The target is a DUF2147 domain-containing protein from Algimonas, possibly just one domain of it.

Target sequence: MKLLVIAFALSAASAPAFASDSVHGLWLTEAGTGTVRVADCGDGTPCGIIETAEIPDGEPATDVNNADPAKRNEPIIGLTMLDGFEQSGDKWKKGRIYNPEDGKSYKSSIQLDDDPGVLKVKGCIAFLCQTQRWTRVEE

Starting minibinder: GEEEEEEDERREARIARITERYKARAPGFELLNNPRYIAEIYAELREAGLGEEAERLARRADEYEDPDEMDELMERLAREHDDEDDD

Backbone model:
Amino acid sequence: MKLLVIAFALSAASAPAFASDSVHGLWLTEAGTGTVRVADCGDGTPCGIIETAEIPDGEPATDVNNADPAKRNEPIIGLTMLDGFEQSGDKWKKGRIYNPEDGKSYKSSIQLDDDPGVLKVKGCIAFLCQTQRWTRVEE
Amino acid sequence: GEEEEEEDERREARIARITERYKARAPGFELLNNPRYIAEIYAELREAGLGEEAERLARRADEYEDPDEMDELMERLAREHDDEDDD
């Protein structure tokens, strides 16, 4: 019966999904101006953290448009851009997306496209919604 | 009753058709990032007699914090009622 212990290992084959079958990973935004790392927030839900961002010459690299004056000196790189999601099947819904360019948060959902190299990122103001397609950055 | 609910659905379908036209011309988050586009949408809805319904829809969407259901409804209404015209 000691030989049956080996059946364990690869039936579990690591995580139930490969990295390419998950919203986790590094994503290039649709405009191509930044990357966002999506990972566990520490509570089993995804967070998106800005990892790189194109900052035009002479522009501040801080969150200057934030509605809270106390946060306006925070660096853009390292900001939480996506959070607050609830799982609903293969979607993460009822979350938040923050845009440092206008200092506003939008209600958000995220879901992999049929092509797992694409993340569909939806933002909404009330009933007005639009979707961006972010592309996976291979690491 | 049923007549009131059907009339509400017809007004929602008109809102959906108007908003889908703007979304089709503003890819990515261009609509969401541009207050002028948002203002133009609401101005058109008001001129069409849909201002109060749009305000009610906006409050419902904010209260429930589940915009995917509202977005999917609006997309379906725009498709299923595209041959119906009301002012």

None of these binders was made or tested, so the structures and binding effects are all predictions.

The first mutant changed binder threonine 19 to valine and leucine 32 to aspartate. Thr19, in helix 1, had rested on the target's Leu128, while Leu32, in the following loop, had packed against its Gly123, Ile125 and Gln130. As far as predicted binding went, the pair was highly detrimental. Val19 reached the target's Phe127 as well as Leu128, but Asp32 lost the leucine's contacts and sat near the target's Glu101. Trading hydrophobic packing for neighboring negative charges probably contributed.

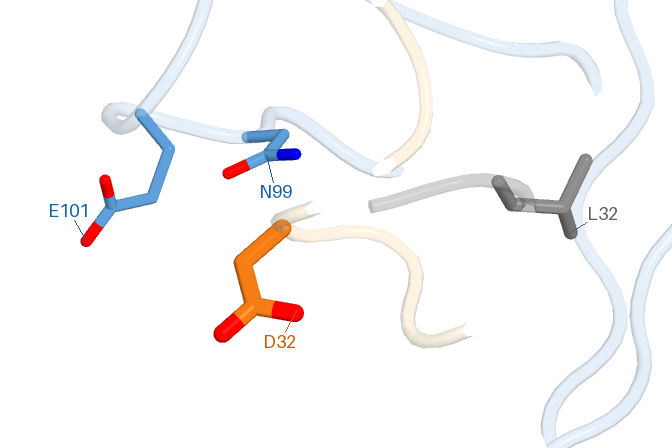
Leucine 32 to aspartate near target Asn99 and Glu101, with the old binder overlaid on the new pose (old side chain gray, new one orange, target residues blue). In every panel, a dashed line is a polar contact in that particular model; a bond that most other predictions lack is treated as absent in the text.

Next came leucine 31 to phenylalanine and glutamate 65 to valine, both in loops. Leu31 had packed on the target's Gln130 and made a backbone hydrogen bond to it; Glu65 had no lasting contact. It would seem that these changes left predicted affinity much lower. The mutant had no reliable pose, so contacts could not explain why.

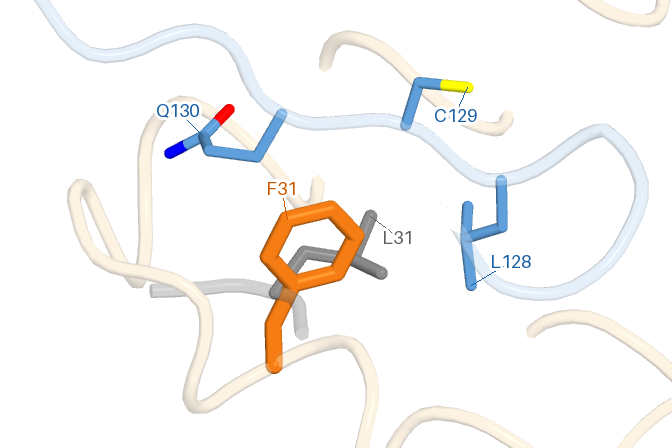
Leucine 31 to phenylalanine, with target Leu128, Cys129 and Gln130.

Leucine 32 to serine was paired with glutamate 65 to aspartate, again replacing the leucine that lay on the target's Gly123, Ile125 and Gln130 and the uninvolved glutamate. In the models, this looked like a worse binder than the baseline. Asp65 met the target's Lys94, but Ser32 only grazed its Asn99 and Glu101, and binder Phe29 lost several contacts. Serine was probably too small and polar to replace the leucine.

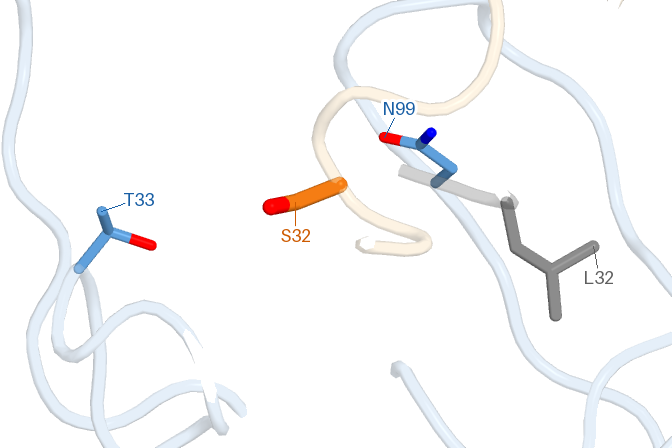
Leucine 32 to serine near target Thr33 and Asn99, with the old binder overlaid on the new pose.

Another mutant combined proline 27 to glycine, leucine 32 to phenylalanine and aspartate 71 to glutamate. Pro27 had brushed the target's Gln130 near Leu32's patch, and Asp71, in helix 4, had formed a salt bridge with its Lys122. Against the baseline, the trio lowered predicted affinity. Gly27 had no stable contact, Glu71 kept the bridge, and Phe32 packed on the target's Tyr106, Gly123, Gln130 and Gln132 in a shifted pose. Binder Lys23 and Phe29 lost contacts, so the ring may have fitted at its neighbors' expense.

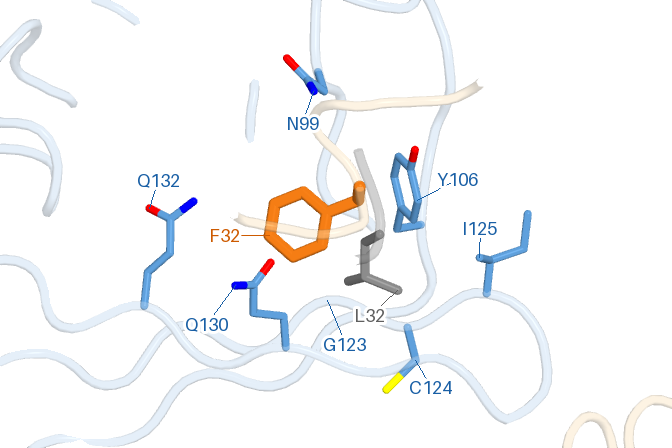
Leucine 32 to phenylalanine among target Asn99, Tyr106, Gly123, Ile125, Gln130 and Gln132.

Isoleucine 41 to valine and leucine 57 to phenylalanine altered helices 2 and 3, where the old side chains had touched the target's Leu128 and Phe127, respectively. With these changes, the binder was predicted to bind far less readily. No dependable pose emerged. Shrinking one side chain and enlarging the other might have spoiled the fit around that hydrophobic pair.

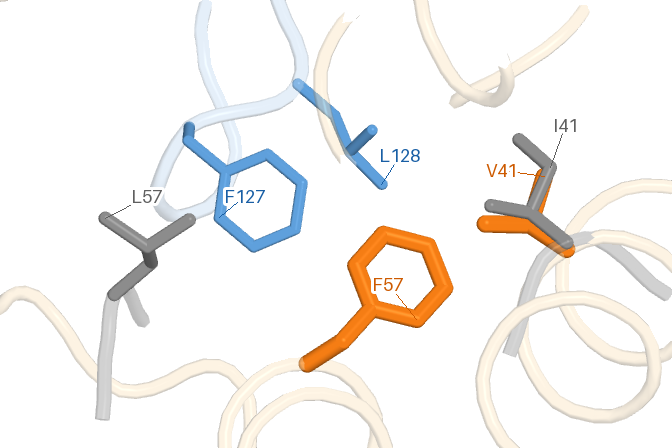
Leucine 57 to phenylalanine and isoleucine 41 to valine by target Phe127 and Leu128, with the mutant overlaid on the earlier design's pose.

Then came alanine 26 to asparagine, tyrosine 37 to isoleucine and glutamate 65 to aspartate. Of the old residues, only Ala26 had engaged the target, through a backbone hydrogen bond to Gln130. For predicted binding, the set was beneficial, and it became the baseline. Asn26 kept that bond, while Ile37 and Asp65 made no steady contact, so the interface offered no clear explanation.

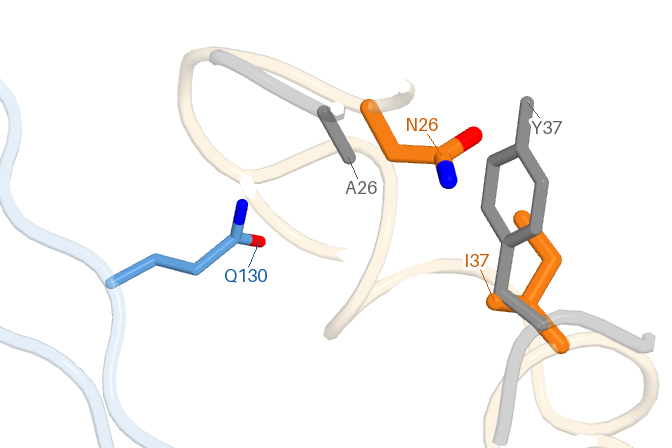
Alanine 26 to asparagine and tyrosine 37 to isoleucine, with target Gln130.

Threonine 19 to valine returned alongside asparagine 34 to leucine. Thr19 had still lain on the target's Leu128, and Asn34, in helix 2, had no regular partner. This appeared to leave computed affinity much lower. Val19 again touched the target's Phe127 and Leu128, and Leu34 reached its Tyr106, but the pose shifted and binder Asn26 and Gly28 lost their backbone bonds to the target's Gln130. Both mutants carrying Val19 had fared badly, which made it a suspect, though it was never tried alone.

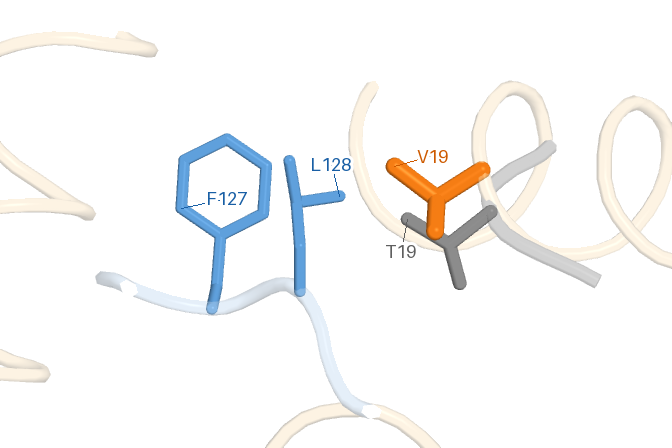
Threonine 19 to valine beside target Phe127 and Leu128.

Asparagine 34 to leucine was then combined with proline 35 to glutamate and methionine 70 to isoleucine. Neither Asn34 nor Pro35 had held a contact, while Met70, in helix 4, had packed on the target's Phe127. The result looked like a better binder in the predictions, and all three changes were carried forward.

The pose shifted, with Leu34 settling among the target's Tyr106, Cys124, Ile125, Leu128 and Gln130. Glu35 formed a salt bridge with its Lys104, and Ile70 touched its Cys124, Phe127 and Cys129. Covering a largely hydrophobic patch and pairing charges at its edge plausibly helped, although no single change could be credited.

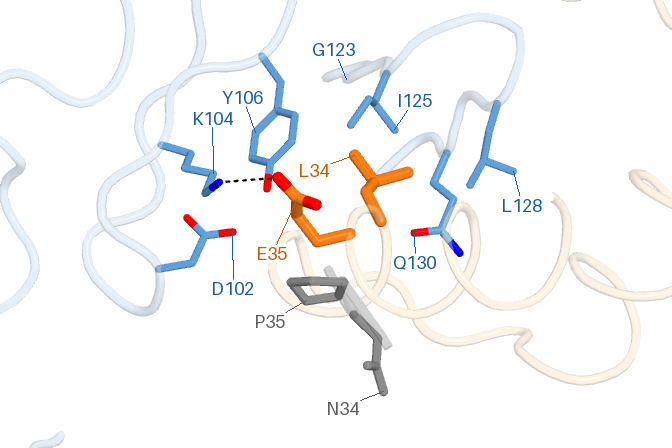
Asparagine 34 to leucine and proline 35 to glutamate near target Lys104, Tyr106, Ile125 and Leu128, with the old binder overlaid on the new pose.

The next changes were phenylalanine 29 to lysine, leucine 34 to methionine and methionine 74 to alanine. Phe29 had made a backbone bond to the target's Gln132, Leu34 had occupied its new patch, and Met74 had touched the target's Phe127. Relative to the baseline, these sharply lowered predicted affinity. Met34 kept all the leucine's partners, but Lys29 and Ala74 had none, making those two the likelier causes.

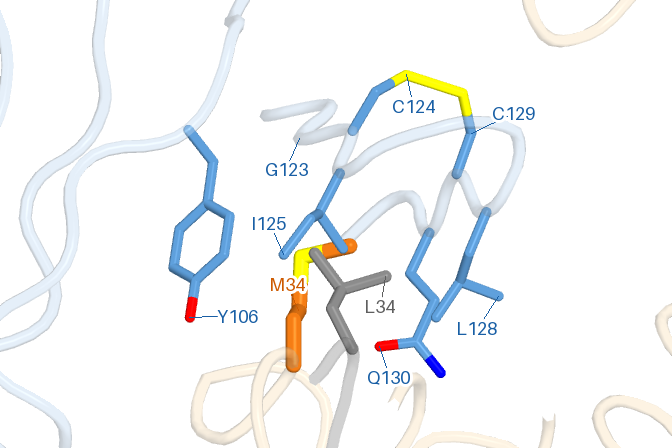
Leucine 34 to methionine among target Tyr106, Cys124, Ile125, Leu128 and Gln130.

Glutamate 35 to threonine came with isoleucine 38 to glutamate and alanine 61 to serine. Glu35 had paired with the target's Lys104, Ile38 had covered its Ile125, Phe127 and Leu128, and Ala61 had touched its Phe127. So changed, the binder was expected to bind much less readily. Thr35 exchanged the salt bridge for hydrogen bonds to the target's Asp102 and Tyr106, Ser61 stayed on Phe127, and Glu38 retained only Ile125. A carboxylate was probably a poor match for that greasy surface.

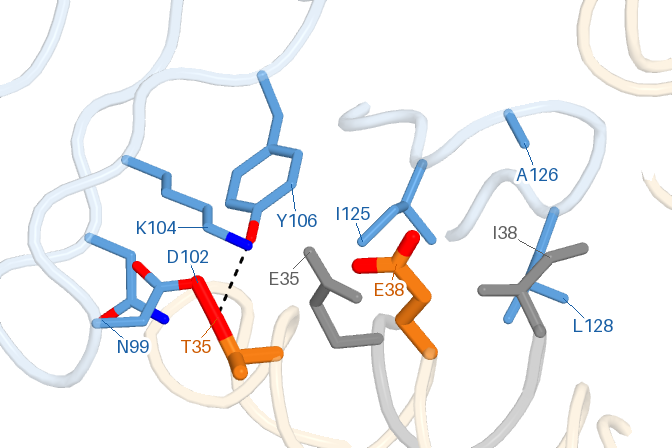
Glutamate 35 to threonine and isoleucine 38 to glutamate near target Asp102, Lys104, Tyr106, Ile125 and Leu128.

In helix 4, isoleucine 70 to tyrosine was tried with aspartate 71 to phenylalanine. Ile70 had packed on the target's Cys124, Phe127 and Cys129, and Asp71 had bridged to its Lys122. Where modelled binding was concerned, this was strongly detrimental. Phe71 took over the isoleucine's partners, but Tyr70 scarcely reached the target's Phe127 and the salt bridge was gone. The two rings apparently could not replace a compact side chain and a charge pair.

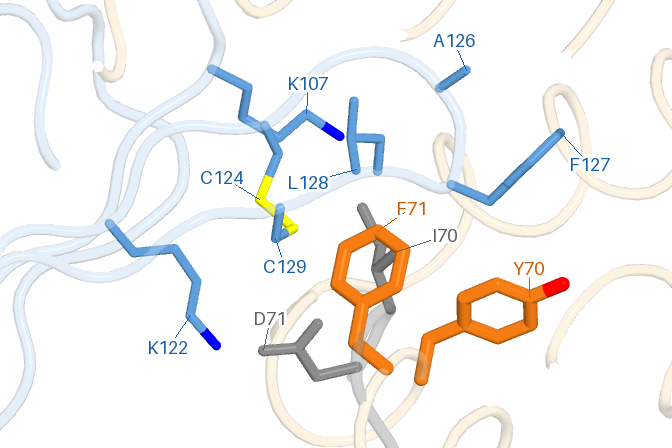
Aspartate 71 to phenylalanine and isoleucine 70 to tyrosine near target Lys122, Cys124, Phe127 and Cys129.

Asparagine 26 to phenylalanine, leucine 34 to tyrosine and isoleucine 37 to valine followed. Asn26 had by then lost its contact, Leu34 had lain between the target's Tyr106 and Leu128, and Ile37 had come to touch Leu128 too. These seemed to leave predicted affinity lower. Phe26 found no partner and Val37 kept its contact. Tyr34 hydrogen bonded to the target's backbone at Gly123 and Gln130 but lost Leu128, so the new polar bonds may not have repaid the lost packing.

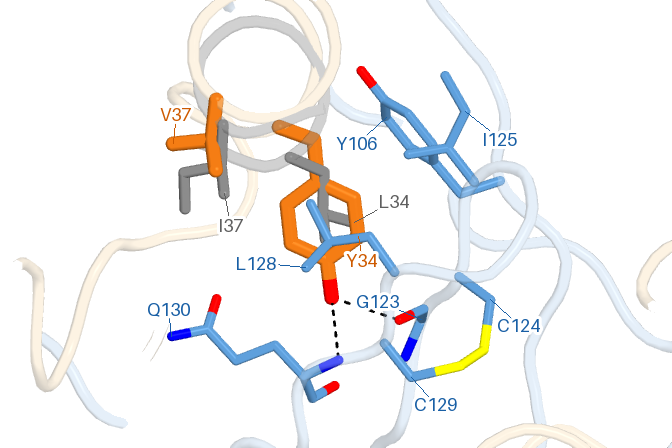
Leucine 34 to tyrosine and isoleucine 37 to valine near target Tyr106, Gly123, Leu128 and Gln130.

Another mutant carried leucine 34 to lysine, glutamate 35 to leucine and proline 67 to lysine. Besides Leu34's patch and Glu35's salt bridge, this affected Pro67 in helix 4, which had packed on the target's Lys107, Ser108, Ser109, Lys122 and Cys124. It looked like a far worse binder than the baseline by prediction. Its pose was too uncertain to read, but adding positive charge and removing an acid would be expected to suit this lysine-rich face poorly.

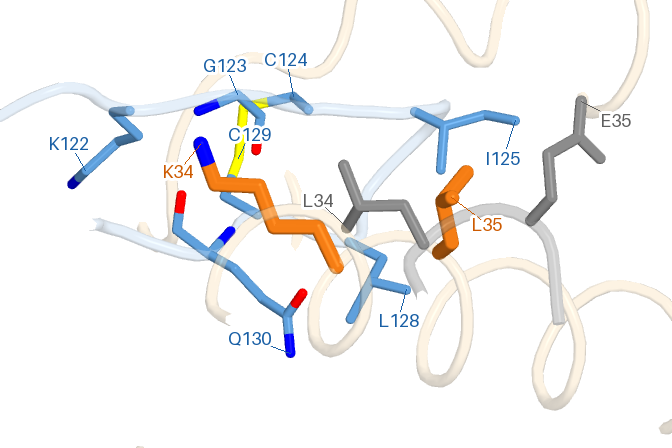
Glutamate 35 to leucine and leucine 34 to lysine near target Cys124, Ile125, Leu128 and Gln130, with the mutant overlaid on the earlier design's pose.

Glutamate 35 to asparagine was combined with leucine 57 to phenylalanine and proline 67 to tyrosine. The old residues had touched the target's Lys104, its Phe127 and the stretch around its Ser108, respectively. Compared with the baseline, the combination lowered computed affinity. Phe57 stayed on Phe127, Tyr67 extended to the target's Lys94, and Asn35 still touched Lys104 without a salt bridge. Losing that charge pair may have mattered, as may the backbone bonds lost by binder residues 62, 64 and 65.

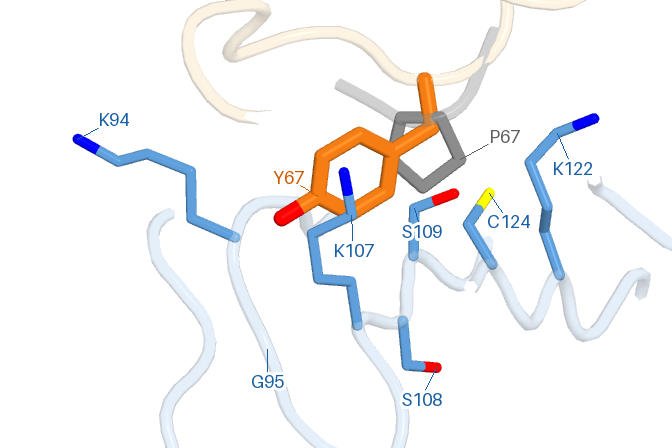
Proline 67 to tyrosine among target Lys94, Lys107, Ser108, Lys122 and Cys124.

Next were lysine 23 to arginine, glutamate 30 to arginine and alanine 54 to valine. Lys23 had packed on the target's Leu128, binder Glu30 had skimmed its Gln130 and Gln132, and Ala54 had just reached its Phe127. The binder was now predicted to bind far less readily. Arg30 touched the target's Ala31 and Val54 packed on Phe127, but binder positions 23, 34 and 37 all lost Leu128. Loosening the grip on that leucine was a plausible cause.

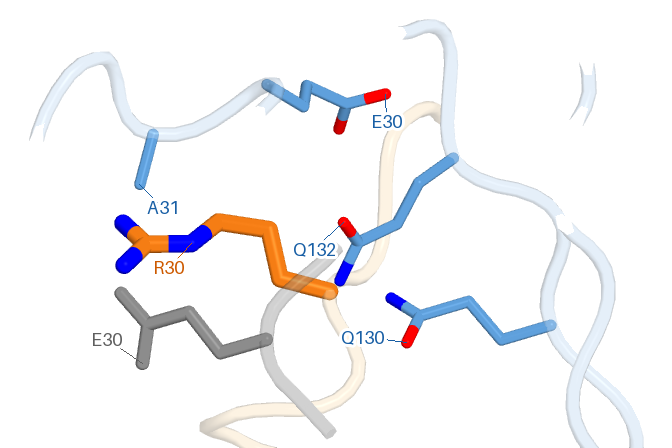
Binder glutamate 30 to arginine near the target's Glu30, Ala31, Gln130 and Gln132.

Isoleucine 37 to tyrosine, a reversion, came with leucine 77 to aspartate. Ile37 had packed on the target's Leu128, whereas Leu77, in helix 4, had no lasting target contact. In terms of predicted binding, the pair was detrimental. Tyr37 only brushed Leu128, Asp77 found no partner, and binder Glu35 lost its salt bridge. The ring may have fitted less well, or the aspartate may have unsettled the binder's own fold.

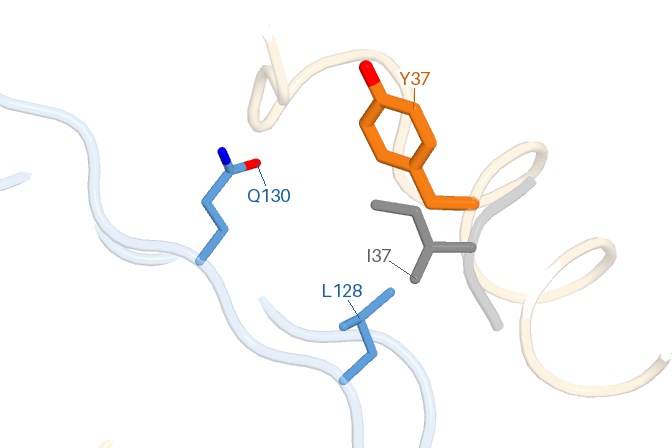
Isoleucine 37 to tyrosine beside target Leu128 and Gln130.

Aspartate 65 to glutamine was paired with isoleucine 70 to phenylalanine. Asp65 had by then gained a salt bridge and a backbone bond with the target's Lys94, and Ile70 had spanned its Cys124, Phe127 and Cys129. It would seem that this left modelled affinity lower. Gln65 merely grazed the target's Lys93, and Phe70 kept only Phe127. The missing charge and a second aromatic ring that covered less at position 70 could both have contributed.

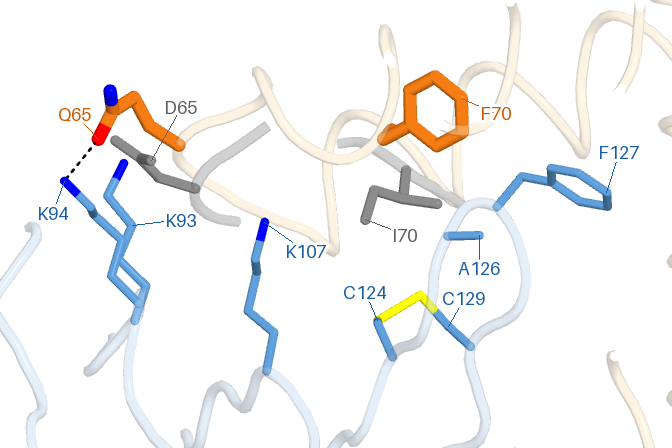
Isoleucine 70 to phenylalanine and aspartate 65 to glutamine near target Lys93, Lys94, Cys124, Phe127 and Cys129.

Then came phenylalanine 29 to proline and proline 67 to tryptophan. Phe29 had bonded through its backbone to the target's Gln132, and Pro67 had sat between its Lys107 and Lys122. This mutant looked like a better binder in the models and became the baseline.

Pro29 kept the bond and packed on the target's Glu30 and Ala31, while binder Glu30 and Leu32 gained backbone bonds to the target's Gln132 and Gln130, respectively. Trp67 lay on the target's Lys94, Gly95, Lys107 and Ser108. Proline may have stiffened the loop in a shape suited to the target's strand, and an indole can pack well along lysine side chains.

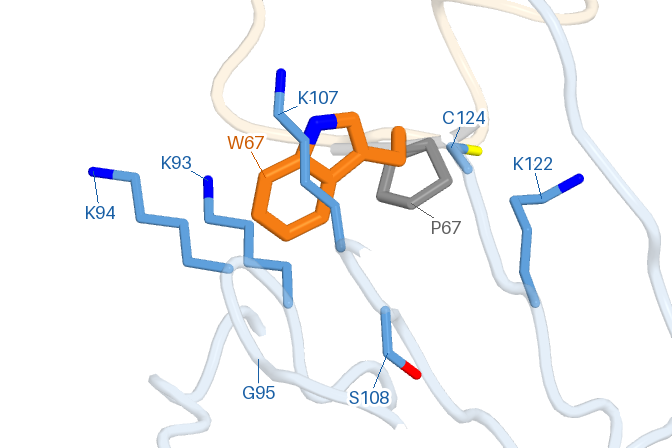
Proline 67 to tryptophan among target Lys94, Gly95, Lys107 and Ser108.

Glutamate 30 to serine and isoleucine 38 to tyrosine were tried with the reversion tryptophan 67 to proline. Binder Glu30 had made backbone bonds to the target's Gln130 and Gln132, Ile38 had covered its residues 125 to 128, and Trp67 had lain along its Lys94 and Lys107. Together these kept predicted affinity about at baseline, and they were not retained. Ser30 made only glancing contact, Tyr38 kept the isoleucine's partners, and Pro67 regained its old ones. Tryptophan therefore seemed dispensable, unless the other changes offset its loss.

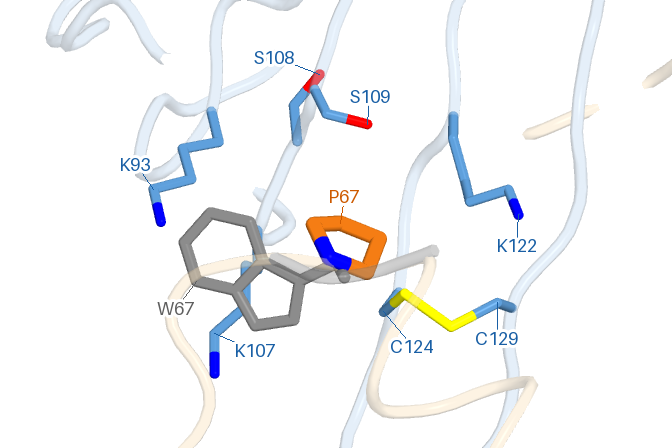
Tryptophan 67 to proline near target Lys107, Ser108, Ser109, Lys122 and Cys124.

The best design overall was thus the mutant that introduced Pro29 and Trp67, which also carried Asn26, Leu34, Glu35, Ile37, Asp65 and Ile70. It was predicted to bind far better than the start, with a confidently modelled interface.

Final sequence: GEEEEEEDERREARIARITERYKARNPGPELLNLERIIAEIYAELREAGLGEEAERLARRADEYDDWDEIDELMERLAREHDDEDDD

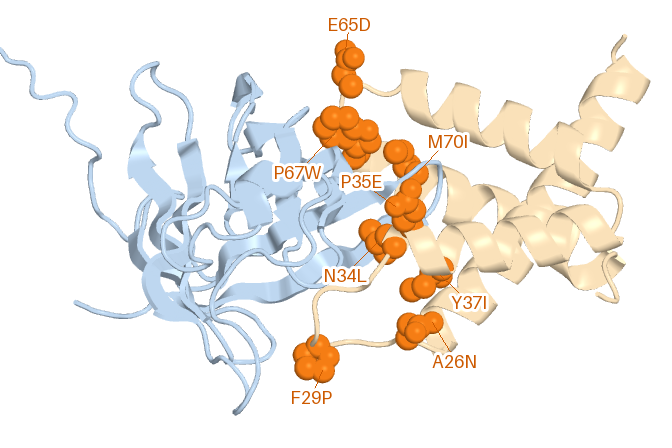
The whole final complex, with the target pale blue, the binder pale orange and side chains that differ from the start as orange spheres.

The predictions favored a binder that wrapped the target's Phe127 and Leu128 in mostly nonpolar side chains: Ile15, Ile37, Ile38, Ile41, Tyr42, Ala54, Leu57, Ala58, Ala61, Ile70 and Met74, helped by Thr19 and Lys23. They also favored leucine at binder position 34 against the target's Tyr106, and a loop of Pro29, Glu30, Leu31 and Leu32 making backbone bonds to the target's Gln130 and Gln132. Around the rim, the preferred pattern was acids facing the target's lysines, with binder Glu35 at Lys104, Asp62 at Lys107, Asp65 at Lys94, Asp66 at Lys91, and Asp68 and Asp71 at Lys122. Binder position 67 accommodated tryptophan or proline.

The mutants predicted to do worse suggested avoiding charges at binder positions 32, 34 and 38, loss of the acids at 35, 65 and 71, aromatic rings at 57 and 70, and valine at 19. Since every mutant combined several changes, these preferences were inferred from combinations and not established one residue at a time.